Q: The target is holo-[acyl-carrier-protein] synthase from Bacillota: MVKGIGIDLIEINRVKEVFLRFPQKFVERIFTEAEQDYIFSHKNLYPYLAVRFAAKEAVMKSLGCGWGEIGFKEIEVIRNDSGKPGVRLSGRALQRAKNLKITEVLISLSHSRNYGIAQAVSQ

The starting nanobody, numbered sequentially like the target, is: QVQLVESGGGLVQPGGSLRLSCAASGFTSPIFSMGWYRQAPGKQRELVARFVNDGSTGYADSVKGRFTISGDNAKNTVYLQMNSLKPEDTAVYYCNALQIERGRRPRLAQYWGQGTQVTVSS

The two are predicted to dock like this:
Amino acid sequence: MVKGIGIDLIEINRVKEVFLRFPQKFVERIFTEAEQDYIFSHKNLYPYLAVRFAAKEAVMKSLGCGWGEIGFKEIEVIRNDSGKPGVRLSGRALQRAKNLKITEVLISLSHSRNYGIAQAVSQ
Amino acid sequence: QVQLVESGGGLVQPGGSLRLSCAASGFTSPIFSMGWYRQAPGKQRELVARFVNDGSTGYADSVKGRFTISGDNAKNTVYLQMNSLKPEDTAVYYCNALQIERGRRPRLAQYWGQGTQVTVSS
């Protein structure tokens, strides 16, 4: 049974501008080491960076909470066994999911030239 | 070993101009971005201008129209032309370089110069 949904649509160039203001602080605050491995393996990193940021927003919405209650790194975008994007929760994000009896969070990600979108379903 | 060397700072009257330069050396692969930050006493360091290897640039609102960043990719050098200087532009200006270190675990790496003082005063 679906317990929550979240969607986040973002402009890639807007995330690029935020990232470039303080690049090291942005990356260290937002992304895990594994996420950095994936993002920086791409020559055109901006769509992958933006979509993973959108995924964290979408997951947070599907859990019915805001930033400050949970941290960005507590929602990790991973690649599952099939090679599709997945989510690993930790810390307060995991505890929130347990309290809501959520056993799985599913995501889907896409981007075009200018936009990224992420959808999350908690169940 | 990686070095960023700033030059061009100094004392100038209001309305005057200065040109900062920053030369990067010791990099074994292309630099992703170079830029300038500044920090006035008692304030947080802020971005002034950034040049990215894709040709894009960015400026703080407070300097738009007065400052111009440019780069020479062949020399790993970035320049900041500062015109119409105001007392509020007084700060230590720091060169910054970003590199994406390739390998099994690619990472953003950040380097700072030691800073050059710009003082705008009568």
């Amino acid at each position: 049974m679906v317990k929550g949904i979240g969607i986040d649509l973002i402009e890639i160039n807007r995330v690029k501008e935020v990232f470039l203001r303080f690049p090291q602080k942005f990356v260290e605050r937002i992304f895990t080491e594994a996420e950095q491995d994936y993002i920086f393996s791409h020559k055109n990193l901006y769509p992958y960076l933006a979509v993973r940021f959108a995924a964290k927003e979408a997951v947070m919405k599907s859990l019915g909470c805001g930033w400050g209650e949970i941290g960005f790194k507590e929602i990790e975008v991973i690649r599952n066994d099939s090679g599709k994007p997945g989510v690993r929760l930790s810390g307060r994000a995991l505890q929130r999911a347990k309290n809501l009896k959520i056993t799985e969070v599913l995501i889907s990600l896409s981007h075009s030239r200018n936009y990224g979108i992420a959808q999350a379903v908690s169940q | 070993q990686v070095q960023l060397v700033e030059s061009g700072g100094g004392l100038v009257q209001p309305g005057g101009s200065l040109r900062l330069s920053c030369a990067a050396s010791g990099f074994t692969s292309p630099i992703f971005s170079m830029g300038w930050y500044r920090q006035a006493p008692g304030k947080q360091r802020e971005l002034v201008a950034r040049f990215v290897n894709d040709g894009s640039t960015g400026y703080a609102d407070s300097v738009k129209g007065r400052f111009t960043i440019s780069g020479d990719n062949a020399k790993n050098t970035v320049y900041l032309q500062m015109n119409s200087l105001k007392p509020e532009d007084t700060a230590v200006y720091y060169c910054n370089a970003l590199q994406i270190e390739r390998g099994r675990r690619p990472r953003l790496a950040q380097y700072w110069g030691q800073g050059t003082q710009v003082t705008v005063s009568s």

A: Every structure and binding outcome here is a prediction from modelling, not a measurement.

Q: In your opinion, does R105H push the binder's affinity up or down?

A: Neither, by the prediction, so the starting design stays. R105, in CDR3, forms salt bridges with the target's E33 and D37. Histidine gives those up but hydrogen-bonds to D37 and still rests against it, while the binder's F32 picks up the target's F19. A polar contact with D37 may be enough here.

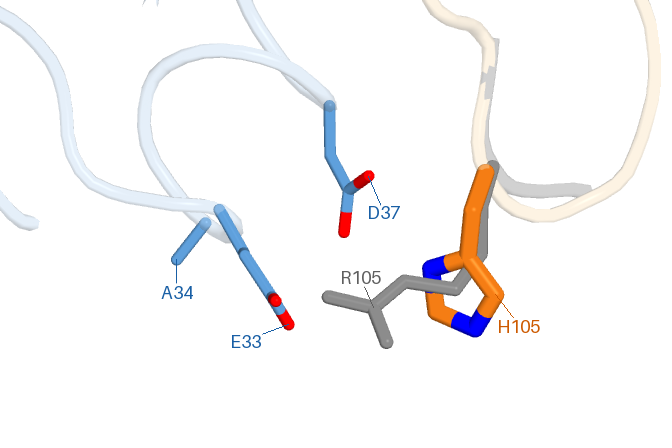
R105H beside target E33, A34 and D37, with the old side chain gray, the new one orange and target residues blue. The close-ups each come from a single predicted structure, whose polar contacts are dashed; a bond that most other predictions lack is treated as absent in the text.

Q: Say whether L108V raises binding.

A: It doesn't; predicted binding falls, and leucine stays. L108, in CDR3, lies against a hydrophobic patch formed by the target's F19, P23 and F40. The shorter valine loses F19 and meets Q24 and V27 instead, with a backbone hydrogen bond to Q24. Other contacts shift too, including loss of the salt bridge from binder D54 to target K16. Leucine's reach probably seats the loop better.

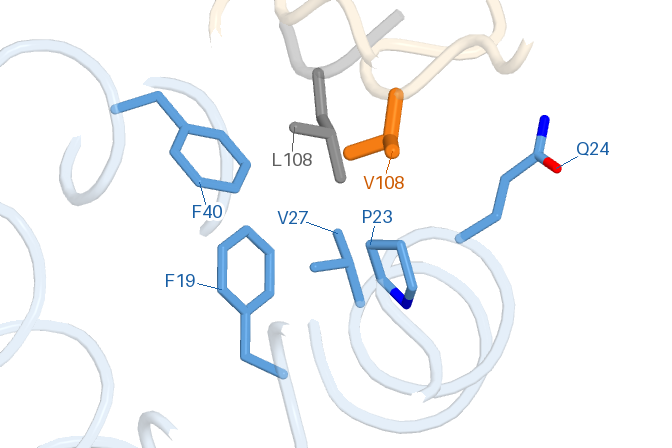
L108V with target F19, P23, Q24, V27 and F40.

Q: I only want variants that improve binding. Does R107S qualify?

A: It doesn't; modelled binding drops sharply, so it is set aside. R107, in CDR3, forms a salt bridge with the target's D37, hydrogen-bonds to the backbone of E33 and leans on E33 and Q36. Serine makes no lasting contact, presumably being too short to reach this acidic stretch of helix.

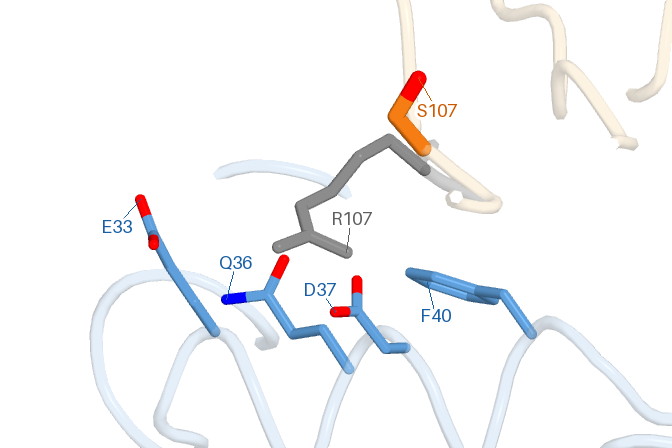
R107S with target E33, Q36, D37 and F40.

Q: Should I expect Q110E to boost binding?

A: Yes, a boost is predicted, and this variant becomes the working design. Glutamine and glutamate at this CDR3 position both touch the target's Q24. The difference appears nearby, where the binder's L108 gains contact with Q24 and a backbone hydrogen bond to it. The loop may settle more closely, though the new charge has no evident partner.

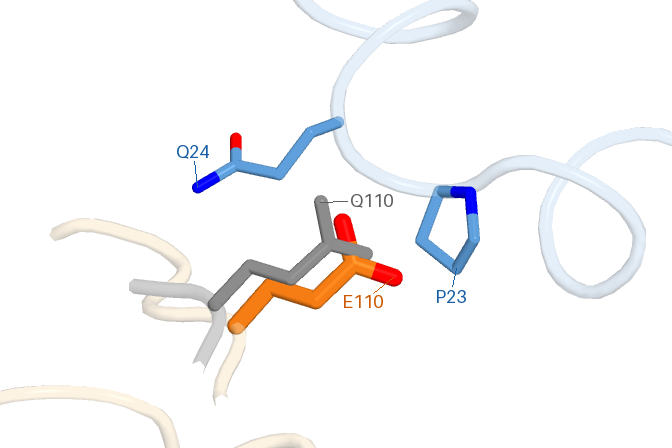
Q110E with target P23 and Q24.

Q: Predict which way D54E shifts affinity.

A: Neither way; affinity is likely unchanged, and D54 stays. In CDR2, both aspartate and the longer glutamate form a salt bridge with the target's K16, so the extra length seems to add nothing. The binder's L108 stops resting against target Q24, at no apparent cost.

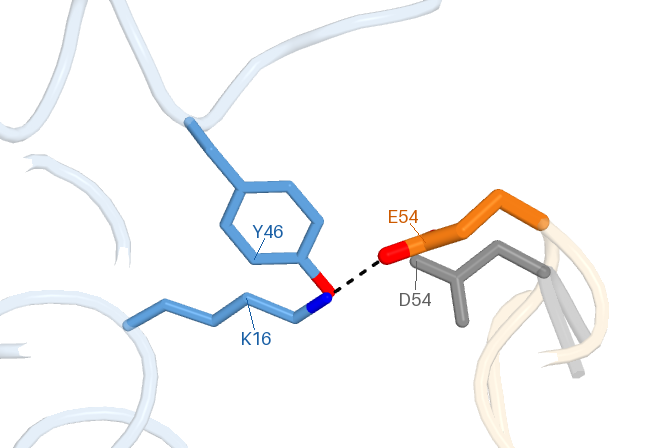
D54E with target K16 and Y46.

Q: Does R107Q improve complementarity with the target?

A: No, predicted binding is much worse, and arginine stays. Glutamine is fairly long and can donate hydrogen bonds, yet it keeps none of arginine's contacts with the target's E33, Q36 and D37. Polarity alone appears insufficient without the positive charge and full reach.

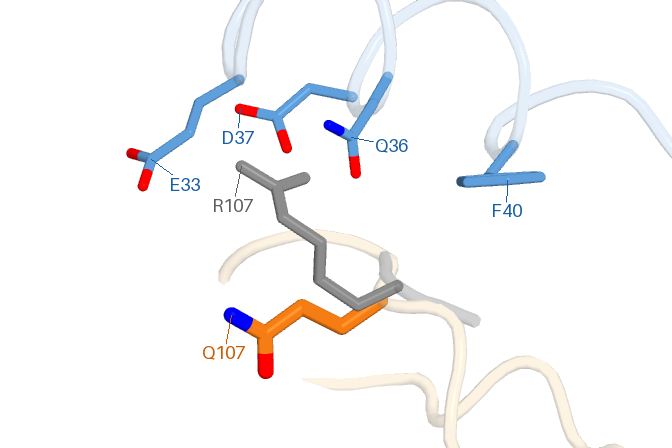
R107Q with target E33, Q36, D37 and F40.

Q: What is your view of R107S now that the working design carries Q110E: up or down?

A: Down, and steeply, in the model, so it is dropped again. Serine once more lets go of the target's E33, Q36 and D37. The binder's R102 gains a hydrogen bond to the backbone of target F40, and L108 reaches target V27, but these apparently cannot replace the arginine.

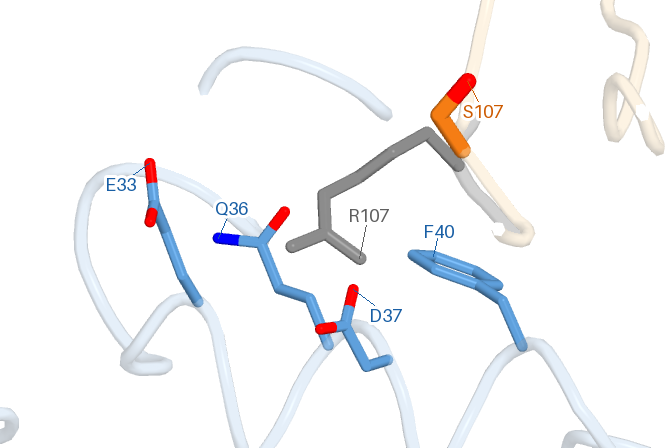
R107S with target E33, Q36, D37 and F40.

Q: Tell me whether G58L raises binding.

A: It does, according to the prediction, and G58L joins Q110E in the working design. Glycine at this CDR2 position has no side chain and no steady contact. Leucine reaches the target's E17 and L20, and the binder's V52 also comes against L20. Covering that hydrophobic residue on the helix is a plausible source of the gain.

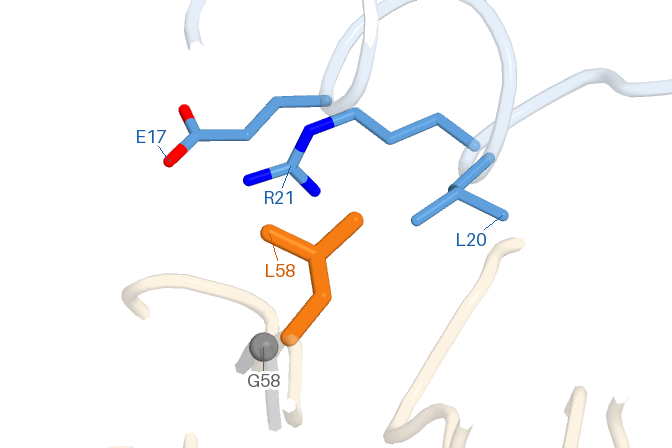
G58L with target E17, L20 and R21.

Q: If better binding is the requirement, does E110Y qualify?

A: It doesn't; computed binding goes down, and glutamate stays. Tyrosine keeps the contact with the target's Q24 and adds P23, while the binder's L108 loses Q24. That loss also occurs harmlessly with D54E, so the contacts don't fully explain the decline. The ring may be too bulky here.

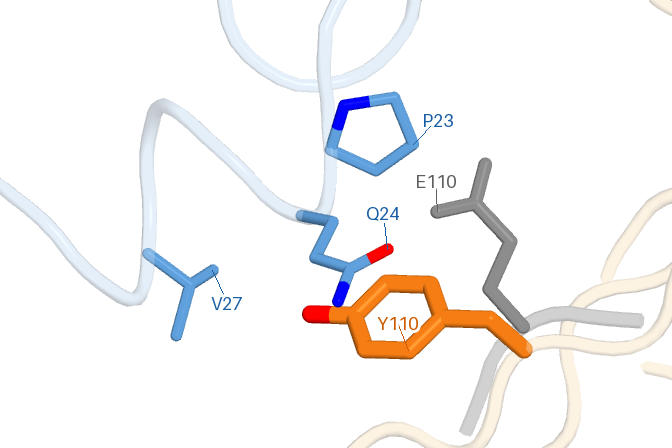
E110Y with target P23, Q24 and V27.

Q: Should I expect a boost from D54G?

A: No, expect no change; the working design keeps D54. Glycine removes the salt bridge with the target's K16 and puts nothing in its place. Since aspartate, glutamate and glycine all fare alike, that bridge probably contributes little, as is common for charge pairs exposed to water.

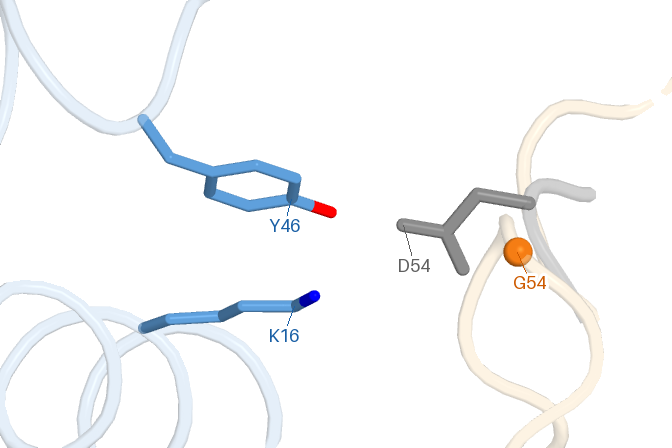
D54G with target K16 and Y46.

Q: In which direction does L58W shift affinity?

A: Downward; affinity likely drops, so leucine stays. Tryptophan touches the target's R21 but abandons E17 and L20, the residues leucine covers. With glycine also faring worse than leucine, this spot seems to suit a medium-sized hydrophobic side chain that can settle against L20.

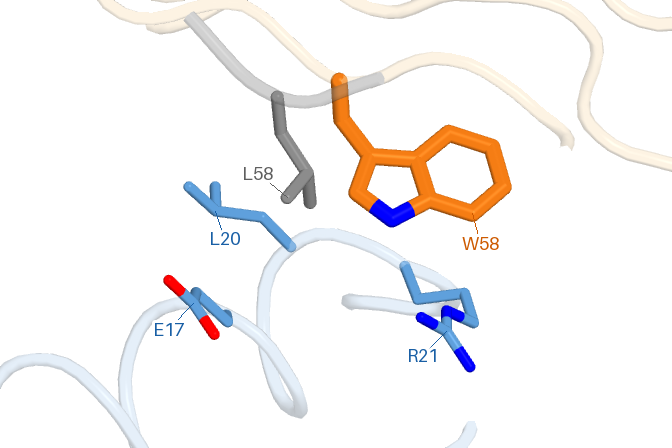
L58W with target E17, L20 and R21.

Q: Does L98W make for a better fit at the interface?

A: No, modelled binding worsens, and the mutation is left out. L98, near the start of CDR3, touches the target's P23. Tryptophan keeps that and adds F19 and L20, which looks attractive on paper. The contacts don't account for the result, though the large ring may crowd a surface that other binder residues already cover.

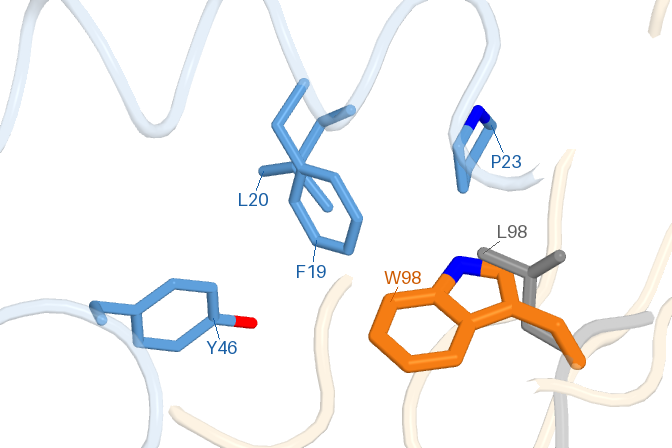
L98W with target F19, L20, P23 and Y46.

Q: Would you say R105P pushes affinity up or down?

A: Down, by the prediction, so R105 stays. Proline still touches the target's D37 but loses the salt bridges to it and E33. The binder's R107 takes up a salt bridge with E33 while slipping off Q36. Histidine is tolerated here, so the lost charge alone is an unlikely cause. Proline cannot donate a hydrogen bond to D37, and it may also constrain the loop awkwardly.

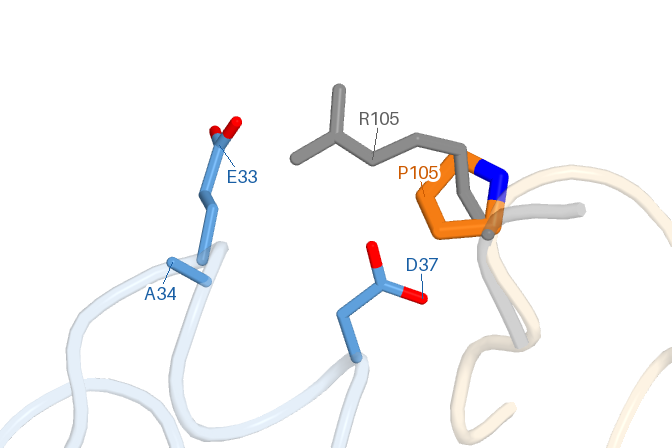
R105P with target E33, A34 and D37.

Q: Say whether L98S strengthens binding.

A: It doesn't; predicted binding is flat, and L98 stays. Serine loses the target's P23, but the binder's R50 and E110 both come into contact with it, perhaps compensating. Elsewhere, binder Y37 gains target F22, and binder F32 loses target Y46. Position 98 appears to tolerate shrinking better than growing.

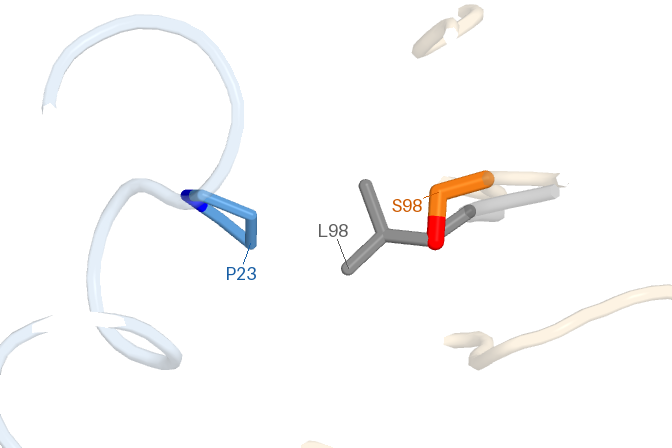
L98S with target P23.

Q: Does F32V qualify as an improvement in binding?

A: It doesn't; computed binding holds level, and F32 stays. This CDR1 phenylalanine nestles against the target's F19, L45 and Y46, whereas valine only grazes Y46. The binder's V52 also loses target L20, while R107 gains a salt bridge with target E33. The contacts don't make clear why losing the ring costs so little.

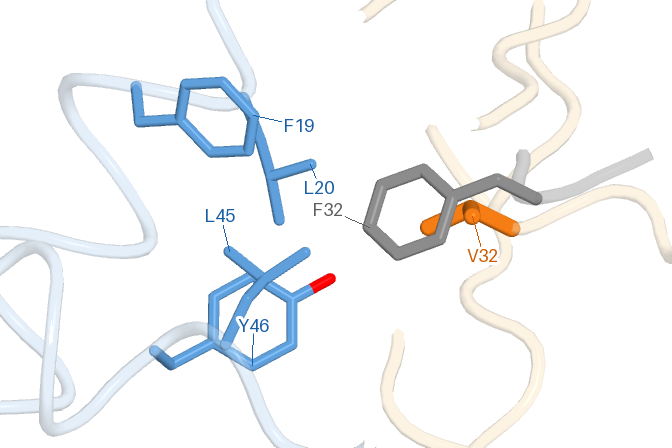
F32V with target F19, L20, L45 and Y46.

Q: Which design comes out best overall?

A: The one carrying G58L/Q110E, which has a confidently modelled interface and is predicted to bind better than the start: QVQLVESGGGLVQPGGSLRLSCAASGFTSPIFSMGWYRQAPGKQRELVARFVNDGSTLYADSVKGRFTISGDNAKNTVYLQMNSLKPEDTAVYYCNALQIERGRRPRLAEYWGQGTQVTVSS

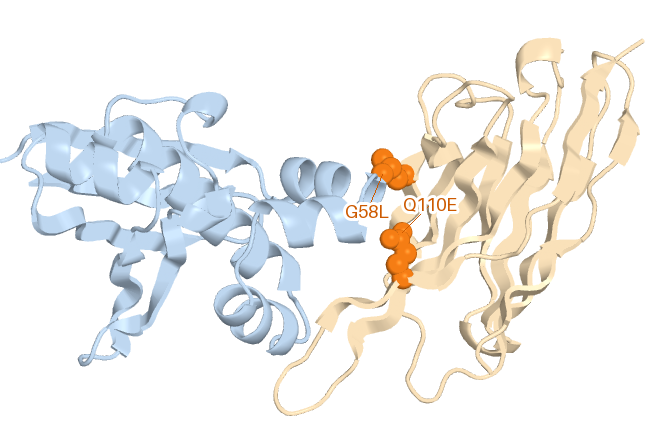
The final complex, with the target pale blue, the binder pale orange and the side chains that differ from the start as orange spheres.

Q: What does this target want from a binder?

A: Above all, the predictions favor arginine at binder position 107, long and positively charged, facing the target's helical E33, Q36 and D37. At 105 they favor a side chain that can make a polar contact with D37, either arginine or histidine.

On the hydrophobic surface, they favor leucine at 108 against the target's F19, P23 and F40, and leucine at 58 against E17 and L20. At 110, beside target Q24, glutamate does better than glutamine or tyrosine. Binder positions 32 and 54 look forgiving of the mutations tried, and 98 accepts something smaller.

The changes to avoid are serine or glutamine at 107, proline at 105, valine at 108, and large aromatic rings at 58, 98 and 110. In these models, a side chain that fits its space matters more than one that touches extra target residues.